The target is an aminomethyltransferase folate-binding domain-containing protein from Betaproteobacteria.

Target sequence: MIERHSAIAALLAQASEAHQMAHSTVTISERRPLTILQVSAFGSTQQETAAALSSILNINLPSPNQMTSNAILSVRLLGPGIWQIVGDLYATIQAQALRVALSGLASVVDLSHARTAIVVSGAAAQRTLNKFCSLDLALEHFGVGAATNTRVGHIGMTLTRGSDELTFELLVFRGYAEHVLEALLEAGAEFGLRVEP

Starting nanobody, numbered sequentially along the chain: EVQLVESGGGLVQPGGSLRLSCTTSTSLSNLLAMGWYRQAPGKQRELVASITVLGFTEYADSMKGRFTISRDNARNTVFLEMNNLTTEDTAVYYCNAKAARRGSSTYDYWGQGTQVTVSS

All structures and effects on binding described here are computed predictions, not measurements.

In the first trial, S29R/R101K leaves the nanobody a stronger predicted binder. Binder position 29, in CDR1, only grazes target V100 and A101 before and after, and binder position 101, in CDR3, stays at the fringe of target E48. These contacts do not explain the gain, and neither mutation can be credited alone. Both enter the parent sequence, the best design so far, on which each new trial is built.

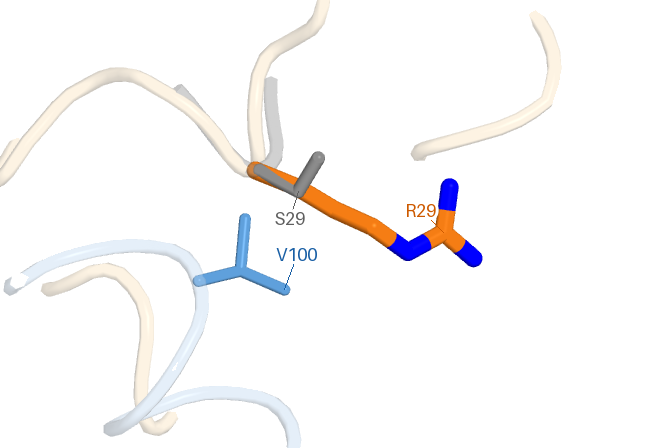
Binder S29R beside target V100, with the old side chain in gray, the new one in orange and the target in blue. Throughout, dashed lines are the polar contacts of just the one model drawn; the description keeps to bonds found in a majority of the models.

With F56I, the modelled association with the target improves. In CDR2, the binder's phenylalanine lies against target L57, I72 and L73. Isoleucine keeps L57 and I72, and binder E58 regains a hydrogen bond to target N58 that the starting design also makes. A smaller hydrophobic side chain may let this stretch settle more comfortably. F56I is carried forward.

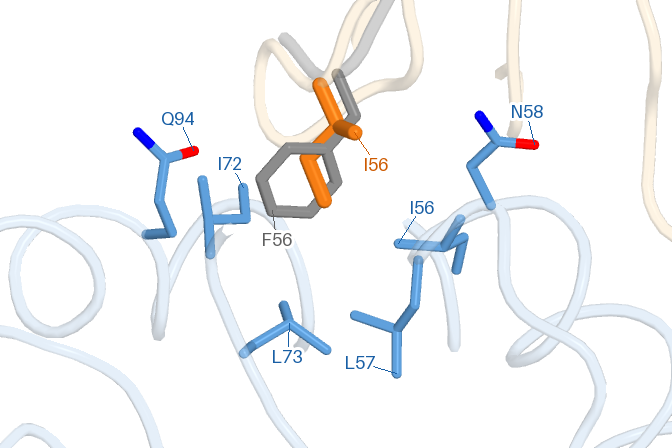
Binder F56I among target I56, L57, N58, I72, L73 and Q94.

The sequence containing G103T/S105F is predicted to bind more loosely. In CDR3, the new F105 rests on target Q47 and E48, whereas serine only brushes A51. However, the backbone hydrogen bond from binder G103 to target E48 disappears, and binder L54 loses target L98. Glycine may allow a backbone shape that threonine resists. The parent sequence is unchanged.

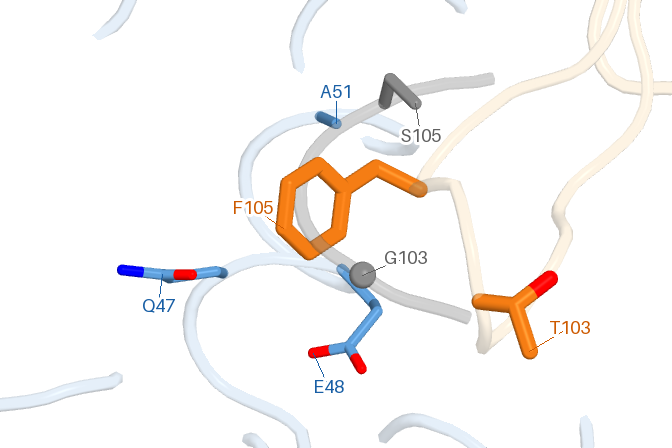
Binder G103T/S105F with target Q47, E48 and A51.

L32V/S105R makes for a much weaker predicted binder and is dropped. In the parent sequence, L32 of CDR1 sits on target helix residues A52, S55 and I56, while binder S105 is peripheral. The variant cannot be placed reliably on the target. Valine may be too short to cover the helix, though the arginine could also contribute.

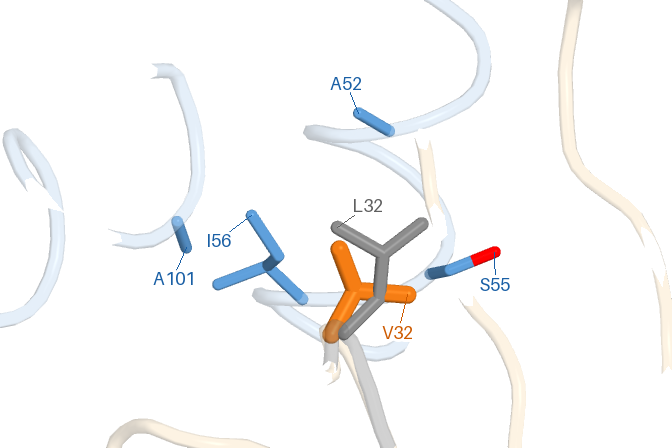
Binder L32V facing target A52, S55, I56 and A101.

With T57Y, the predicted association deteriorates. The CDR2 threonine lightly touches target N58, and tyrosine finds no lasting partner. So small a change in contacts does not explain the loss. The binder keeps T57.

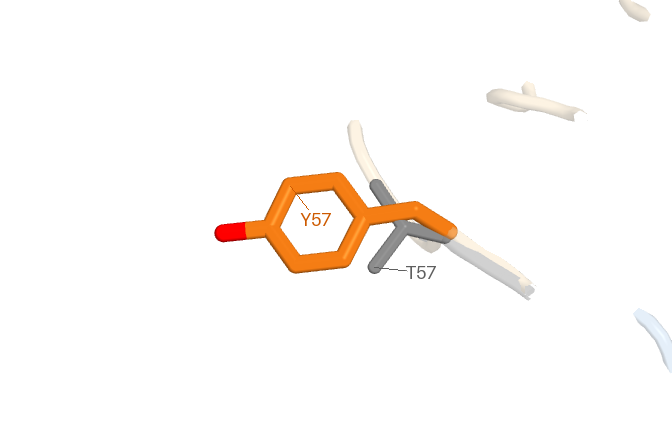
Binder T57Y, with no target residue near enough to be drawn.

The sequence containing N30T/T106V is expected to bind more tightly. Binder position 30 skims target V100 with either residue, and binder position 106 stays against target A51. Valine has nearly the shape of threonine but replaces the hydroxyl with a methyl, which plausibly suits a nonpolar alanine, although the trial does not separate the mutations. Both join the parent sequence.

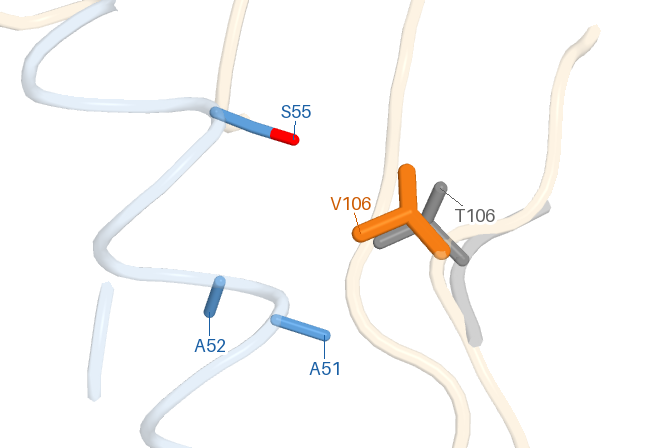
Binder T106V beside target A51, A52 and S55.

L54F/V106T leaves a far weaker binder in the prediction, with no dependable placement on the target. The parent's L54, in CDR2, fits among target helix residues I56, A97 and L98, where a rigid ring may be too bulky. V106T also returns a hydroxyl to the contact with target A51. Neither mutation is kept.

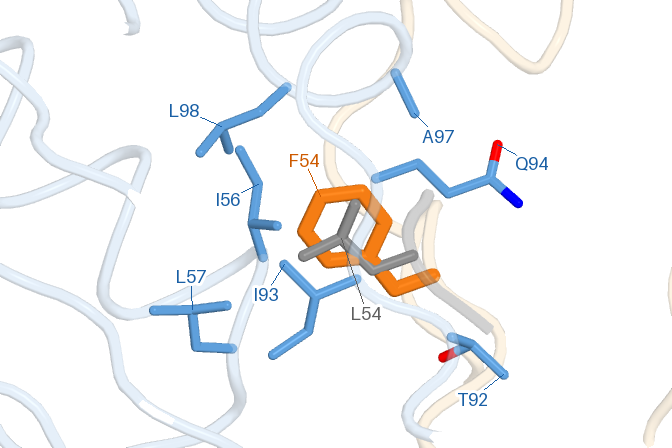
Binder L54F amid target I56, L57, Q94, A97 and L98.

With L32I, the computed association weakens. Isoleucine holds target A52 and I56 but loses S55, and binder L54 slips off target A97. Binder R102 gains hydrogen bonds to target S44 and the G104 backbone, and contact with T45, yet these do not compensate. Leucine and isoleucine differ only in branching, so shape appears to matter here, and L32 stays.

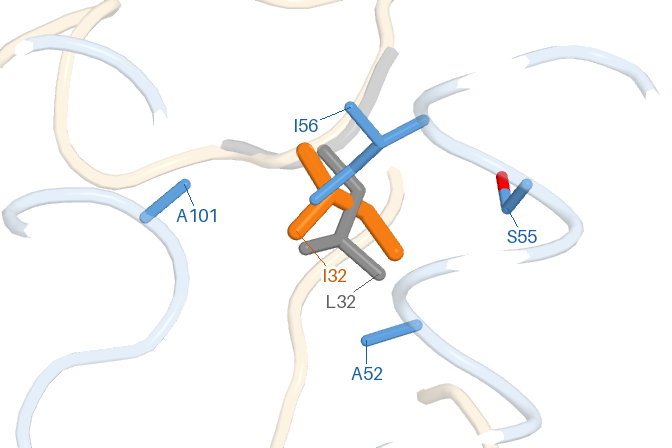
Binder L32I against target A52, S55, I56 and A101.

The sequence containing L32Q/G103P is predicted to bind far more loosely and is set aside. No trustworthy complex emerges, but the old contacts suggest reasons. Glutamine brings a polar amide to the largely nonpolar patch around target A52 and I56, while proline constrains the binder backbone where it hydrogen bonds to target E48.

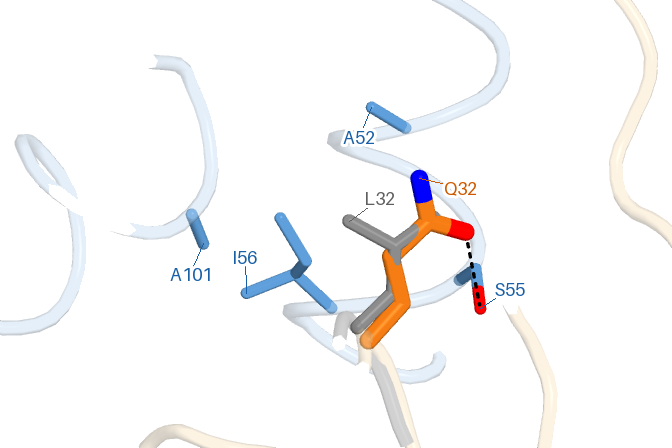
Binder L32Q near target A52, S55, I56 and A101.

T30P/L54V yields a much weaker predicted binder. Binder V54 still meets target I56, A97 and L98, and binder P30 remains marginal, grazing target A101 as well as V100. The contacts offer little explanation, though proline might distort CDR1. The parent sequence stands.

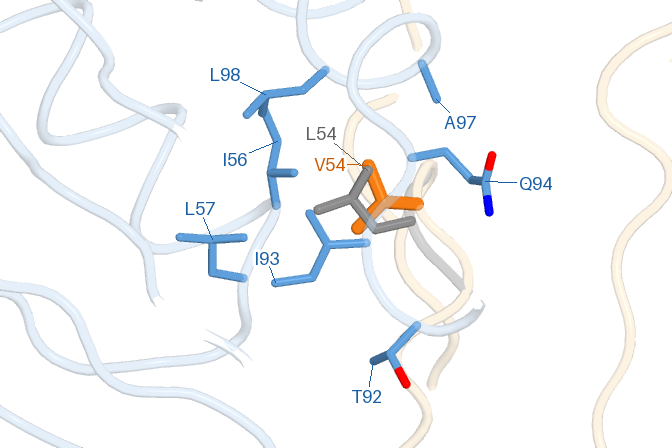
Binder L54V among target I56, L57, Q94, A97 and L98.

With R29W/L54Y, the modelled association deteriorates sharply. Tryptophan turns a glancing contact into packing against target A97 and V100, and tyrosine adds target L57, I93 and Q94 to the leucine's partners. Meanwhile, binder E58 loses its hydrogen bond to target N58. The large rings may push CDR2 out of position, so touching more of the target need not mean fitting it better. Both are discarded.

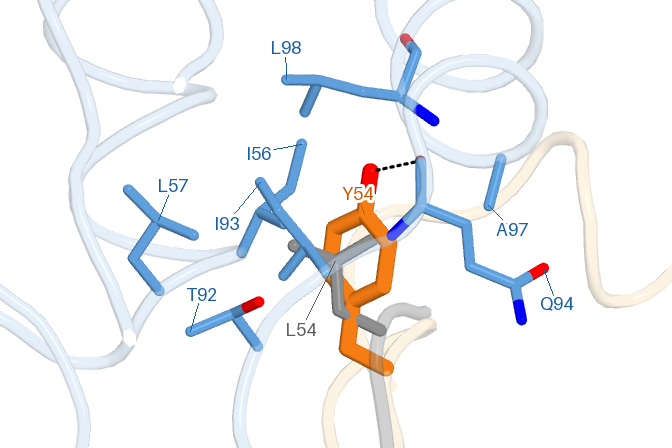
Binder L54Y with target I56, L57, I93, Q94, A97 and L98.

The sequence containing T52K/V53T is expected to bind much more loosely and is not retained. In the parent's CDR2, T52 lies against target I56 and hydrogen bonds to its backbone, while V53 covers target I56 and A101. The variant has no reliable bound arrangement. A long lysine probably cannot reproduce the short-range bond, and threonine adds polarity to a hydrophobic contact.

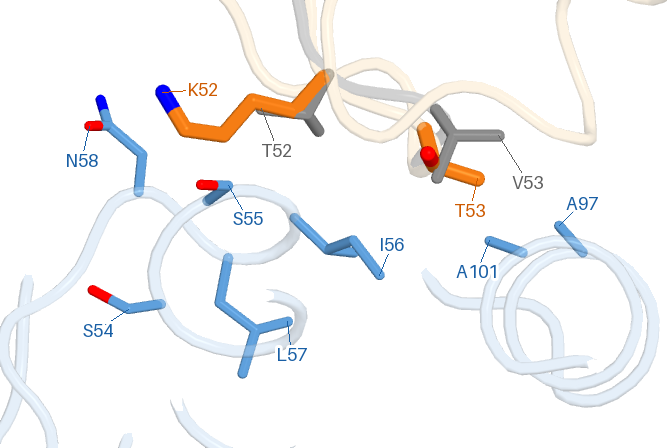
Binder T52K/V53T laid onto the parent's pose, near target S55, I56, N58 and A101.

I56W/G103E leaves the nanobody a far weaker predicted binder, with its position on the target uncertain. Tryptophan may crowd the spot where binder I56 meets target L57 and I72. Glutamate both removes the glycine's flexibility and could repel target E48, its hydrogen bond partner. Neither is carried forward.

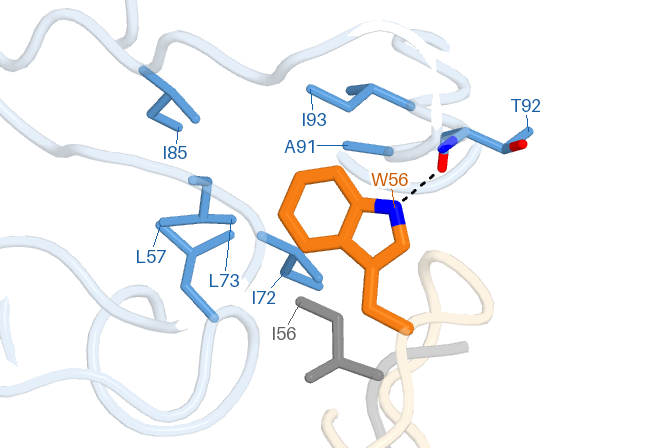
Binder I56W beside target L57, I72, L73 and I93.

With R29S/L32V, the predicted association falls off steeply, and the pair is rejected. Binder position 29 still just brushes target V100 and A101. Binder V32, however, keeps target I56 while losing A52 and S55, and binder L54 loses target L98. This supports the idea that valine is too short, although undoing S29R may add to the cost.

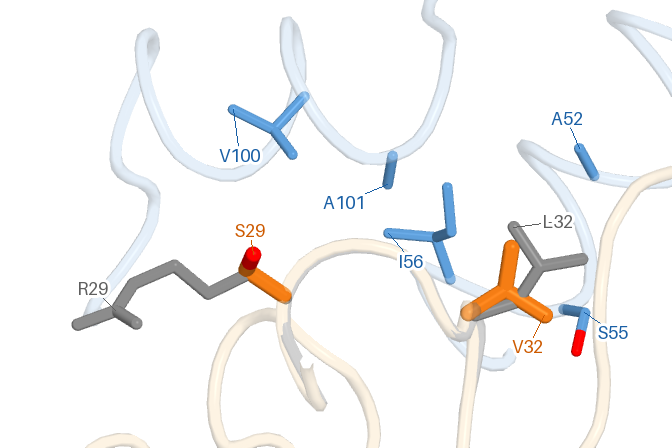
Binder R29S/L32V with target A52, S55, I56, V100 and A101.

The sequence containing L32K/T52L is computed to bind far more loosely, and no convincing complex forms. Lysine would put a charge where binder L32 covers the target helix, and leucine lacks the hydroxyl with which binder T52 presumably bonds to the backbone of target I56. Either could be responsible, and the parent sequence remains.

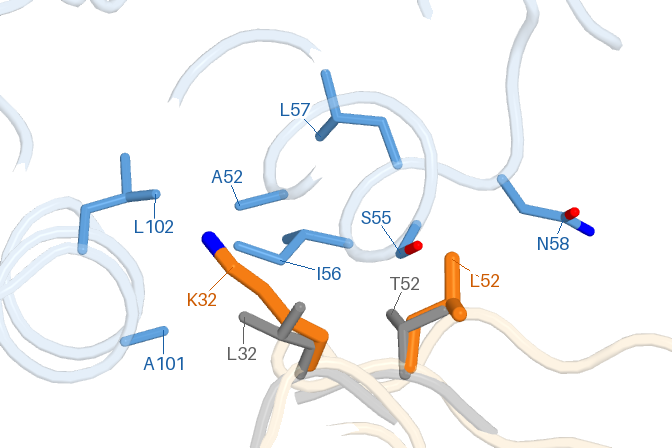
Binder L32K/T52L laid onto the parent's pose, near target A52, S55, I56 and N58.

R29K/L54V leaves an about equally good predicted binder and does not replace the parent sequence. Lysine grazes target V100 and A101 as arginine does, while valine keeps target I56 but gives up A97 and L98. A smaller aliphatic residue thus seems tolerable at binder position 54, which points to the proline, or the combination, as the trouble in T30P/L54V.

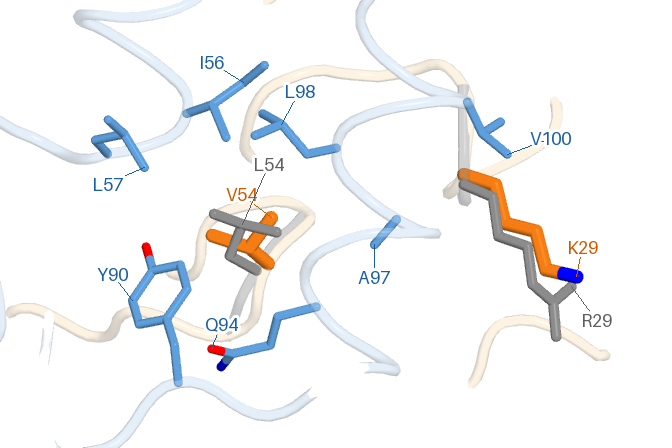
Binder R29K/L54V with target I56, A97, L98 and V100.

With V53T alone, the modelled association worsens. Threonine stays on target I56 but no longer reaches target A101. Because the shape hardly changes, the likely cause is a hydroxyl in nonpolar surroundings. The binder keeps V53.

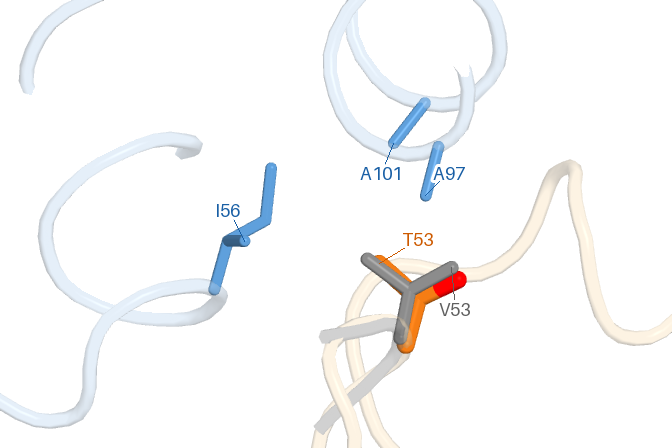
Binder V53T beside target I56, A97 and A101.

The sequence containing L32V/L54F is predicted to bind much more loosely and is dropped. Both binder leucines normally press on target I56, and the variant has no well-defined placement. Shortening one while enlarging the other probably spoils their shared fit.

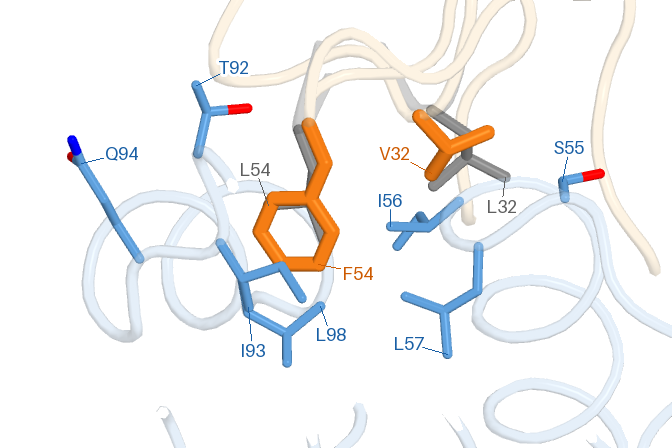
Binder L32V/L54F with target S55, I56, L57, Q94 and L98.

The best design overall carries S29R/N30T/F56I/R101K/T106V. It is predicted to bind far better than the starting nanobody, and its interface is modelled with confidence.

Final sequence: EVQLVESGGGLVQPGGSLRLSCTTSTSLRTLLAMGWYRQAPGKQRELVASITVLGITEYADSMKGRFTISRDNARNTVFLEMNNLTTEDTAVYYCNAKAAKRGSSVYDYWGQGTQVTVSS

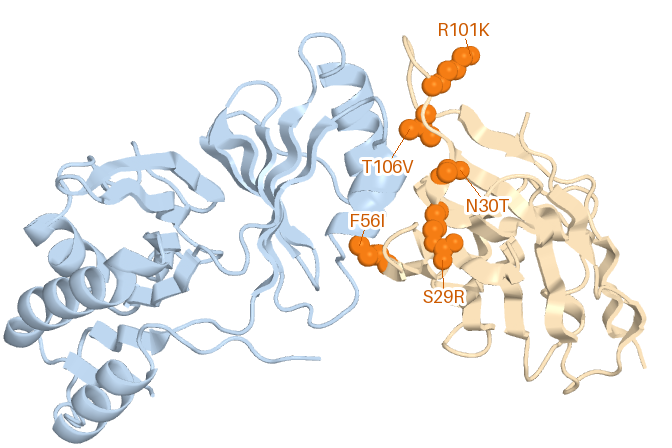
The whole final complex, with the target in pale blue, the binder in pale orange and side chains that differ from the start as orange spheres.

The predictions favor a binder that surrounds target I56 with modestly sized aliphatic side chains. Binder position 32 prefers leucine, which spans target A52, S55 and I56. Binder position 53 prefers valine to threonine, and position 54 suits leucine against target I56, A97 and L98, with valine tolerated in one pairing. At binder position 56, isoleucine does better than phenylalanine beside target L57 and I72. Binder V106 on target A51 belongs to a favorable pair, and the peripheral R29, T30 and K101 likewise have no separately established benefit.

The favored designs also keep the hydrogen bonds from binder T52 to the backbone of target I56, from binder E58 to target N58, and from the backbone of binder G103 to target E48. On the binder, the predictions argue against isoleucine at 32, threonine at 53 and tyrosine at 57. On the less direct evidence of paired mutations, they also discourage shorter or polar residues at 32, aromatic rings at 54, tryptophan at 56, proline at 30, and replacing T52 or G103.